# Reshaping a nanobody against a Bartonella Sel1 repeat protein

The target was a Sel1 domain repeat-containing protein from Bartonella australis, possibly just one domain of it: MYDYGQGAAQDYPEAVKWYQLAAQQGHALAQHNLGIIHRDGLGAAQNYEAAYMWSIVSLSQQQNFRTLRLRDHVASQLSQKQIARAQKATQLCINSDYKNC

The starting binder was a 126-residue nanobody: EVQLQASGGGLVQAGGSLRLSCAASGRTSSINRMAWFRQAPGKEREFVTAINWRYGLTSYTDSVKGRFTISRDNAKNTVYLEMNSLKPEDTAVYYCATASDGREGYTRDVSAYDYWGQGTQVTVSS

Folding the sequences together gives this model.
């Protein structure tokens, strides 16, 4: 169950919006955090394909051991077909300069 | 500690094609991505395209989409830029650049790249 913050107007869905805006501006840490959000279903539905996509988008800009572990964990939960689908989504995301992800 | 040699520039008529290459040498094992930037006279150096080394993922500035293709040959530590349907607006010095695994920054920003080649001139006449 999500903890809706004390003294802040934000909940998990609002926090996701701010990470999305930063990720669209090419911030590798925000892209990593969107991966975690989708792996764990934090303010967004759990979605391992989206988590995989965001981990690779982040890694394409900055190598990071936590992001590598995220990628490996979610990949272990995906079929080969699901990985291929996520890889296609990754290329589309990058082609749109992170605007269509 | 990475050296970059860009080549393949020249003079071409509008609508023509050129192929640039950029060979990396030195400590190439940590390359995360390679990119092409260009600089027209009196202008800032601008992003053209990049390719991520390990995943082969590509990024293009809008003005070159559908006309330019970046590719890589990992065995030769080389990237290529196939430029088709060239326009006078493509006239510039083309620079290749690399970013190592530890380099932070937005892929399209000049500041996100560690090492730079000397550049190769592309001139497109009408």
């Amino acid at each position: 169950m999500y903890d809706y913050g004390q003294g802040a107007a934000q909940d998990y869905p609002e926090a996701v919006k701010w990470y999305q805006l930063a990720a669209q501006q090419g911030h590798a840490l925000a892209q990593h955090n969107l991966g975690i959000i989708h792996r764990d279903g934090l303010g967004a539905a759990q979605n391992y394909e989206a988590a995989y996509m965001w981990s690779i988008v982040s890694l394409s800009q900055q190598q990071n051991f936590r992001t590598l572990r995220l990628r490996d964990h979610v990949a272990s939960q995906l079929s080969q077909k699901q990985i291929a689908r996520a890889q296609k989504a990754t290329q589309l995301c990058i082609n749109s300069d992170y605007k269509n992800c | 500690e990475v050296q970059l040699q860009a080549s393949g520039g020249g003079l071409v008529q509008a609508g023509g094609s050129l192929r640039l290459s950029c060979a990396a040498s030195g400590r190439t094992s940590s390359i995360n991505r390679m990119a092409w930037f260009r600089q027209a006279p009196g202008k800032e150096r601008e992003f053209v395209t990049a390719i991520n080394w390990r995943y082969g993922l590509t990024s293009y500035t809008d003005s070159v989409k559908g006309r330019f293709t970046i590719s890589r040959d990992n065995a030769k530590n080389t990237v290529y830029l196939e430029m088709n349907s060239l326009k006078p607006e493509d006239t510039a010095v083309y620079y290749c650049a690399t970013a190592s695994d530890g380099r932070e920054g937005y892929t399209r920003d000049v500041s996100a790249y560690d090492y730079w080649g000397q550049g190769t001139q592309v001139t497109v006449s009408s």

The site considered here spans three stretches of the target: Q24 to L29, parts of I56 to R71, and parts of T90 to K99. Each mixes helix and loop, and together they offer many glutamines, some hydrophobic side chains and a few charges.

Every structure and verdict on binding below was computed, not measured. Numbering is sequential along each chain, without an antibody scheme, and CDR1 to CDR3 are the nanobody's variable loops. Each design was compared with the parent sequence, meaning the best one so far. The starting nanobody had no reliable placement on the target, so none of its residues could be assigned contacts.

## R108K

The first design replaced an arginine in CDR3 with lysine. R108K likely disfavored complex formation, and the placement stayed uncertain. Both residues are positive, so charge alone seemed not to be enough here.

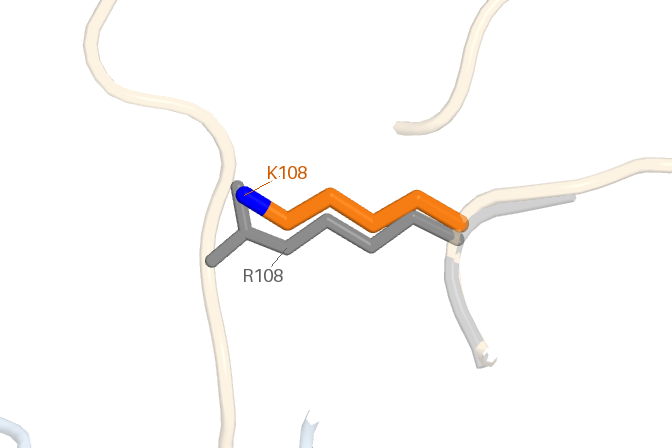
R108K with the old binder laid onto the new pose, the old side chain gray and the new one orange; target residues, blue in the close-ups, are too distant to draw here. The close-ups each come from a single predicted structure, whose polar contacts are dashed; the text goes by what most predictions agree on, which may be fewer bonds.

## Y55L

A CDR2 tyrosine with no assigned partners became leucine. Y55L underperformed the parent sequence in the prediction. It removed an aromatic ring and a hydroxyl, but without a dependable pose neither loss could be blamed.

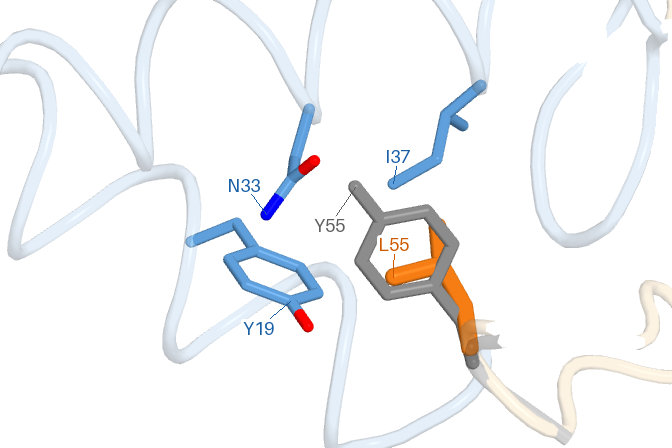
Y55L with target Y19, N33 and I37, the old binder laid onto the new pose.

## T107D

In CDR3, a neutral, branched threonine gave way to negatively charged aspartate. The T107D variant was predicted to bind less tightly than the parent sequence, and no trustworthy contacts emerged to explain why.

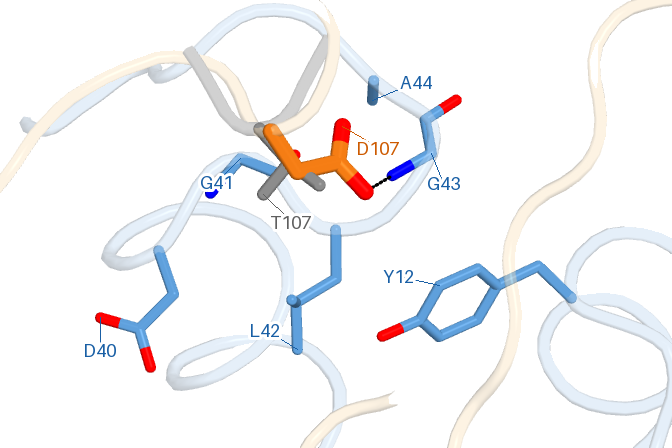
T107D with target residues including Y12, D40 and L42, the old binder laid onto the new pose.

## R108Y

This design exchanged the charged R108 of CDR3 for an aromatic tyrosine. R108Y likely hindered complex formation. The pose remained unresolved, though the result suggested that bulk could not stand in for arginine either.

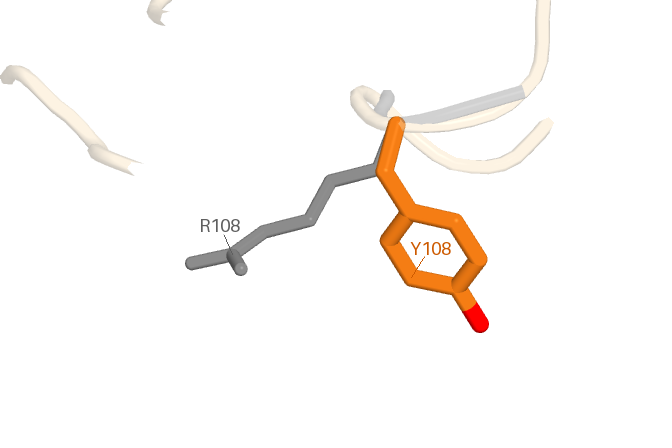
R108Y, the old binder laid onto the new pose, with no target residue near enough to draw.

## E104R

Changing a CDR3 glutamate to arginine reversed its charge and lengthened the side chain. E104R fell below the parent sequence in computed standing. The nanobody still had no settled position, leaving the cause open.

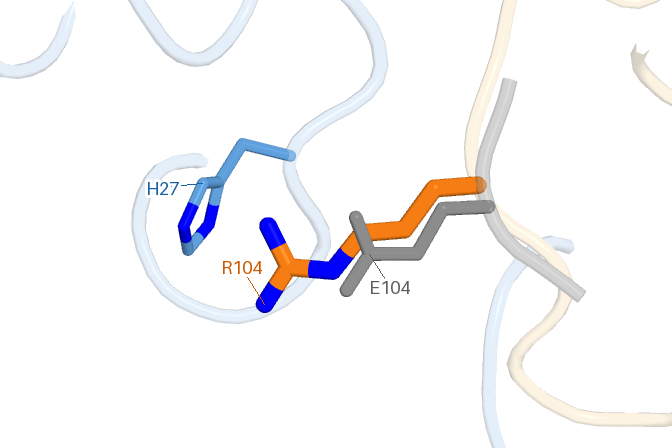
E104R with target H27, the old binder laid onto the new pose.

## G105E

The neighboring glycine became glutamate. The G105E variant was expected to bind more weakly than the parent sequence, and its pose was uncertain. Glycine allows backbone shapes that other residues resist, so CDR3 may have lost a useful conformation.

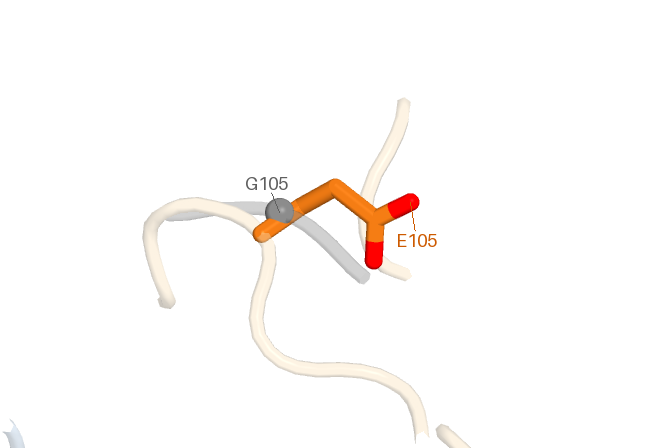
G105E, the old binder laid onto the new pose, with no target residue in drawing range.

## T58L

A small, polar threonine in CDR2 became a larger, hydrophobic leucine. T58L likely worked against complex formation, with no reliable contacts to supply a reason.

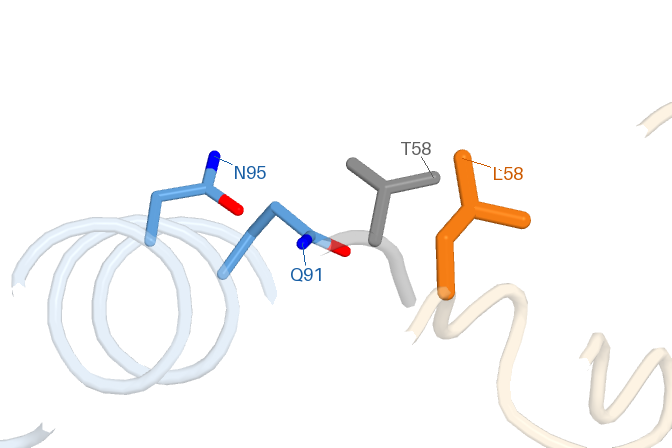
T58L with target Q91 and N95.

## D101H

A CDR3 aspartate became histidine, trading a negative charge for a mostly neutral ring. D101H was predicted to underperform the parent sequence. Its placement was too doubtful to interpret.

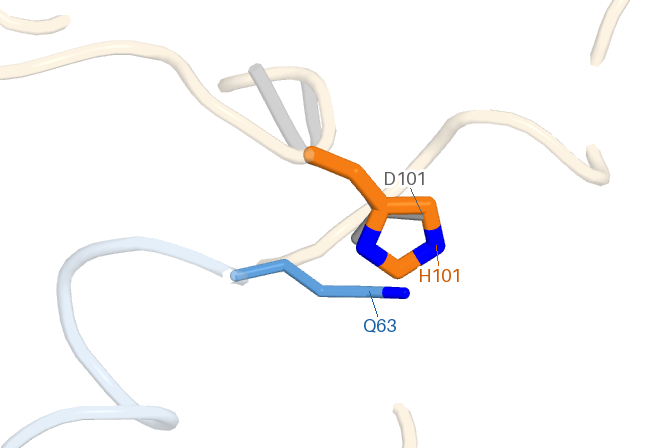
D101H with target Q63.

## R33E

In CDR1, positive arginine became negative glutamate. The modelled R33E variant bound less tightly than the parent sequence. Either the reversed charge or the shorter reach could have mattered, but no clear pose separated them.

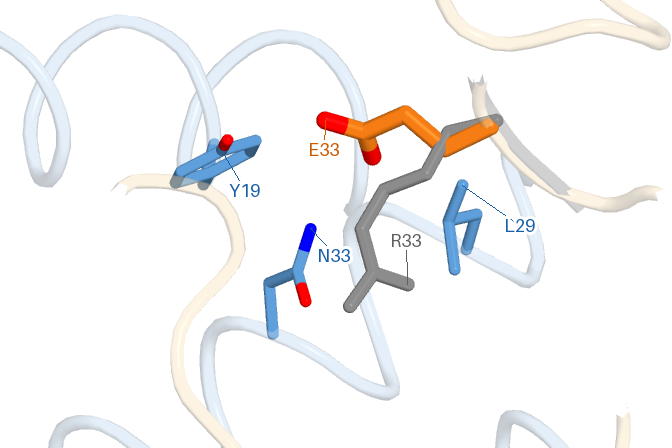
R33E with target Y19, L29 and N33, the old binder laid onto the new pose.

## Y55W

The CDR2 tyrosine became tryptophan, a larger aromatic residue. Y55W likely disfavored complex formation, again without a firm placement. Alongside Y55L, this hinted that tyrosine's shape or hydroxyl mattered more than hydrophobicity alone.

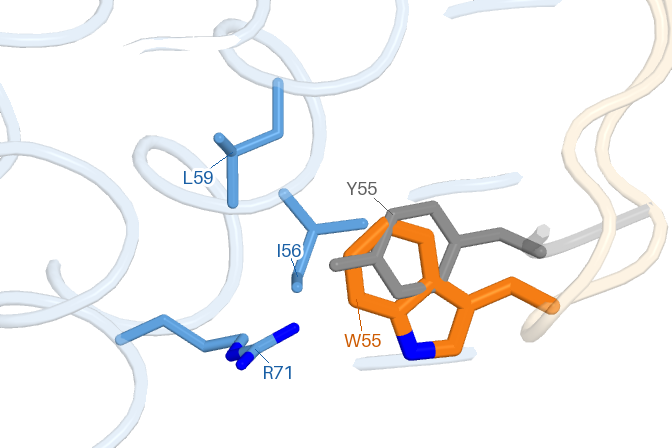
Y55W with target I56, L59 and R71.

## R108T

The long R108 side chain in CDR3 was cut back to a neutral threonine. R108T trailed the parent sequence in the prediction and gave no dependable pose. With lysine and tyrosine also worse, arginine's combination of reach, charge and hydrogen bonding seemed preferred.

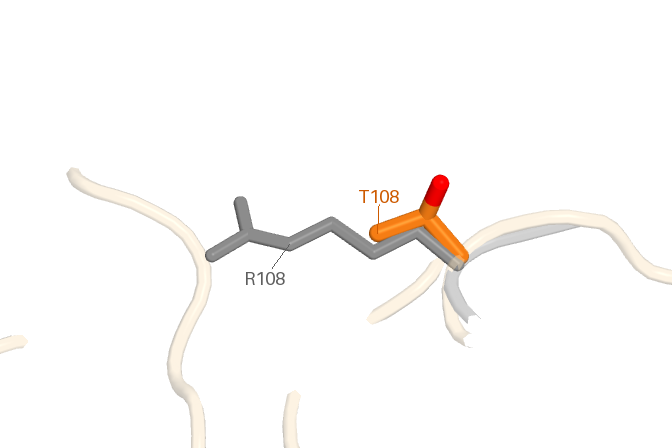
R108T, the old binder laid onto the new pose, with no target residue close enough to show.

## N52T

A CDR2 asparagine became threonine, exchanging an amide for a hydroxyl on a branched side chain. The N52T variant was predicted to bind less tightly than the parent sequence. The amide may have been useful, though the unresolved pose could not show how.

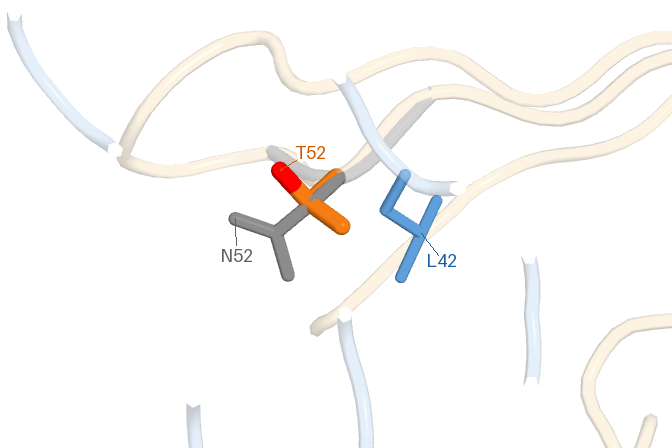
N52T with target L42, the old binder laid onto the new pose.

## E104Q

E104 in CDR3, which had no assignable contacts, became glutamine, similar in size but uncharged. E104Q likely favored complex formation by a large margin, and this design became the parent sequence.

The nanobody now had a well-defined pose. Its Q104 rested against target A28 and Q61 and formed hydrogen bonds with the backbone of A28 and with Q62. Glutamine can both donate and accept hydrogen bonds, whereas charged glutamate only accepts them. Since arginine had fared worse, removing the negative charge was apparently not enough: this polar spot seemed to suit a neutral amide of about this length.

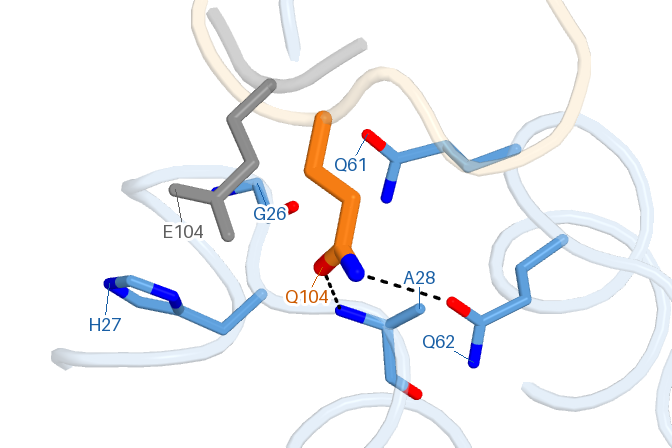
E104Q with target G26, H27, A28, Q61 and Q62, the old binder laid onto the new pose.

## W53M

With E104Q in place, a CDR2 tryptophan that made no persistent target contact became methionine. W53M outperformed the parent sequence in the prediction and was carried forward.

M53 made no lasting contact either, and nanobody Y55 lost its packing against target I56, so the contacts did not explain the gain. A smaller, more flexible side chain may have let the loop settle more comfortably.

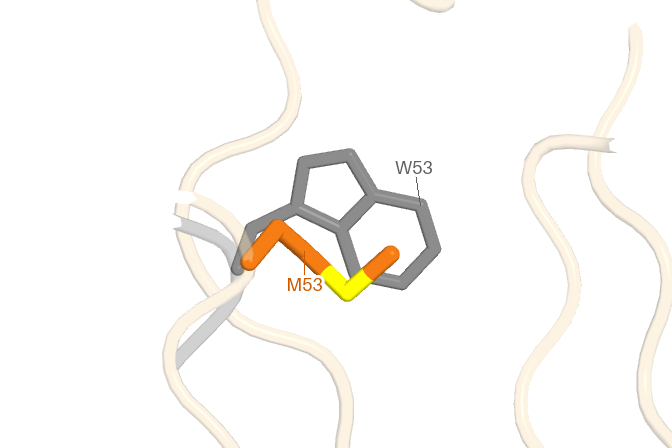
W53M, with no target residue near enough to draw.

## S100L

A CDR3 serine with no stable target partner became leucine. The S100L variant was predicted to bind about as tightly as the parent sequence and was not kept. Leucine also found no partner, which probably explained why the extra bulk made little difference.

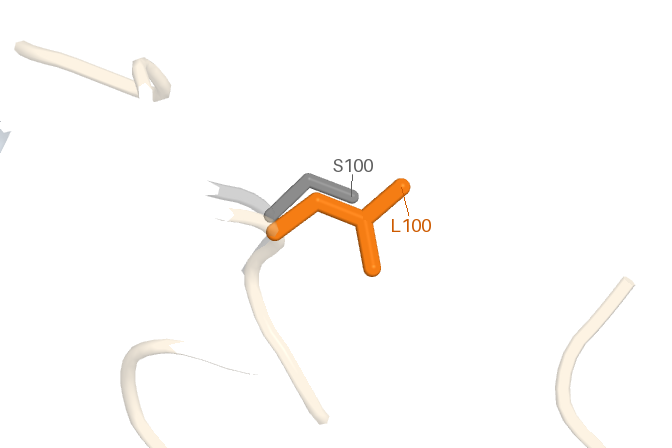
S100L, with no target residue in drawing range.

## S29F

A CDR1 serine, likewise without a stable target partner, became phenylalanine. S29F likely disfavored complex formation strongly, and the nanobody could no longer be placed reliably. No direct contact accounted for this, but the large ring may have disturbed the shape of CDR1.

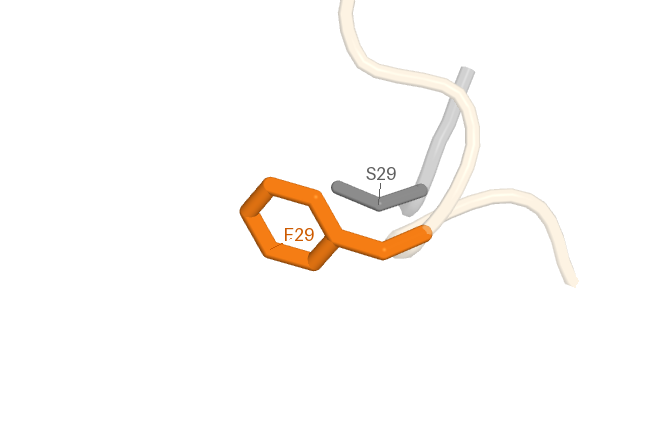
S29F, with no target residue close enough to show.

## A112L

A CDR3 alanine that did not consistently touch the target became leucine. In computed standing, A112L far outperformed the parent sequence, and it joined E104Q and W53M.

L112 had no steady contact of its own, but the interface shifted elsewhere. Nanobody R33 gained packing against target Q61. Nanobody S59 exchanged packing against target N95 for a hydrogen bond to the backbone of I94. The backbone of nanobody G105 gave up a hydrogen bond to the backbone of target G26 and formed one with Y98. The benefit therefore looked indirect, perhaps because leucine supported CDR3 in a better-fitting shape.

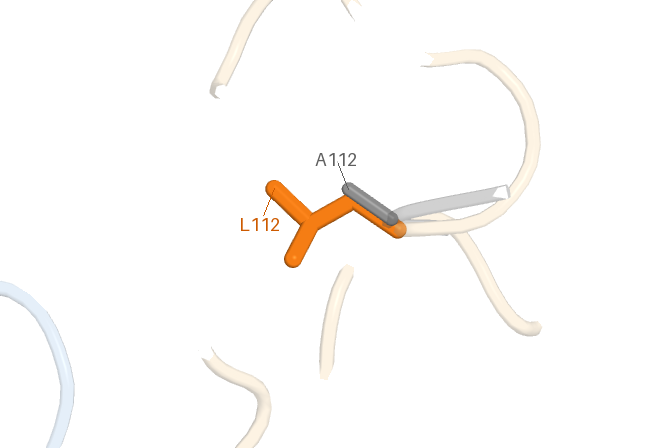
A112L, with no target residue near enough to draw.

## R33F

R33 in CDR1, which lay against target Q61, became phenylalanine. The R33F variant was predicted to bind far less tightly than the parent sequence, and the well-defined pose was lost. Glutamate had also been worse here, suggesting that a long, flexible, positive side chain suited this position better than an acid or a rigid ring.

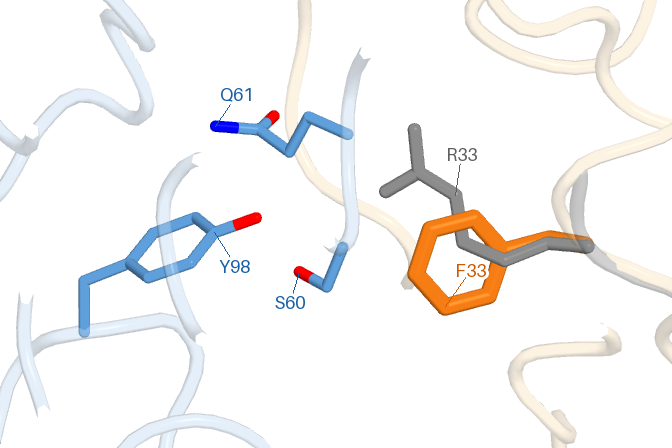
R33F with target S60, Q61 and Y98, the variant laid onto the earlier design's pose.

## D101L

D101 in CDR3, which touched target Q62 and hydrogen-bonded to the backbone of Q63, became leucine. D101L likely left complex formation about unchanged and was not kept.

L101 lacked the hydrogen bond but packed against both glutamines. Nanobody Y55 regained contact with target I56, while nanobody R33 and R54 lost their packing against target Q61 and Q63, respectively. These changes may have roughly cancelled. Histidine had been worse in the starting sequence, so the tolerance may depend on side-chain shape or on the other substitutions.

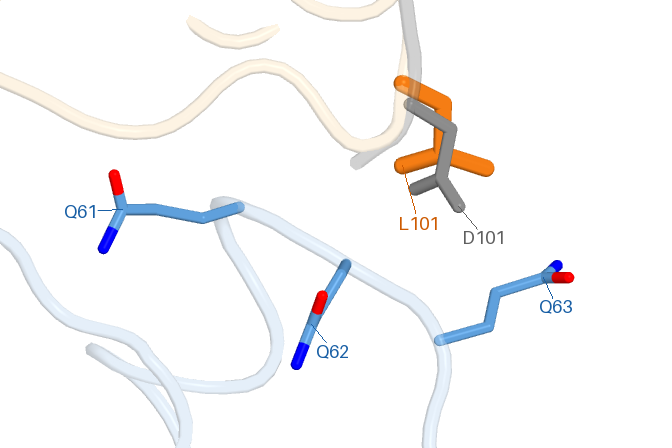
D101L with target Q61, Q62 and Q63.

## W53M+E104Q+A112L

The best design overall combined W53M+E104Q+A112L: EVQLQASGGGLVQAGGSLRLSCAASGRTSSINRMAWFRQAPGKEREFVTAINMRYGLTSYTDSVKGRFTISRDNAKNTVYLEMNSLKPEDTAVYYCATASDGRQGYTRDVSLYDYWGQGTQVTVSS

It was predicted to be far better than the starting nanobody, and its modelled interface was well defined.

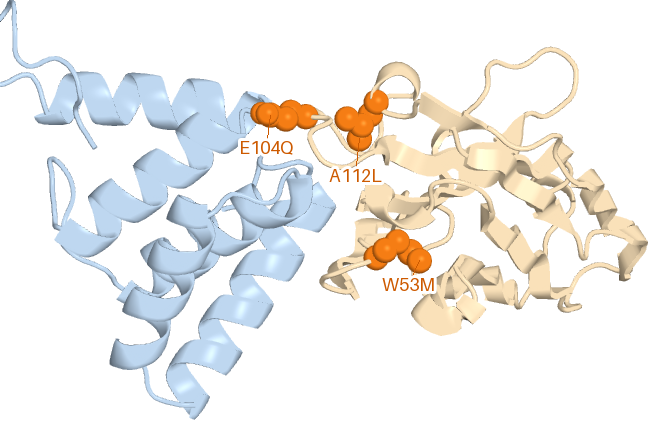
The whole final complex, with the target pale blue, the nanobody pale orange and the W53M+E104Q+A112L side chains as orange spheres.

## What this target wants from a binder

The predictions favored a largely polar interface, rich in hydrogen bonds involving backbone atoms. In CDR3, they preferred neutral glutamine at 104 to glutamate or arginine, bridging target A28, Q61 and Q62. Nanobody G102 and G105 bonded through their backbones to target Q61, with G105 also reaching Y98, and nanobody Y106 lay against target Q25, D97 and Y98. Target D97 was held by hydrogen bonds from nanobody T107 and a salt bridge with R108.

In the other loops, the amides N32 and N52 bonded to the backbone of target S60, and arginine at 33 lay against target Q61. Tyrosine at 55 combined packing against target L59 and S60 with a hydrogen bond to Q63. Nanobody L57 supplied hydrophobic contact with target T90, Q91 and I94, while nanobody T58, S59 and Y60 added hydrogen bonds along the same helix.

Away from direct contact, the predictions favored methionine at 53 and leucine at 112. They tolerated leucine at 100 and at the contacting position 101, without a clear gain. The substitutions tried at 52, 55, 58, 105, 107 and 108 were all disfavored, as were R33E and D101H, though these were tested only before a reliable pose existed. The clearest things to avoid were phenylalanine at 29 or at 33 in CDR1, each of which cost the nanobody its predicted pose.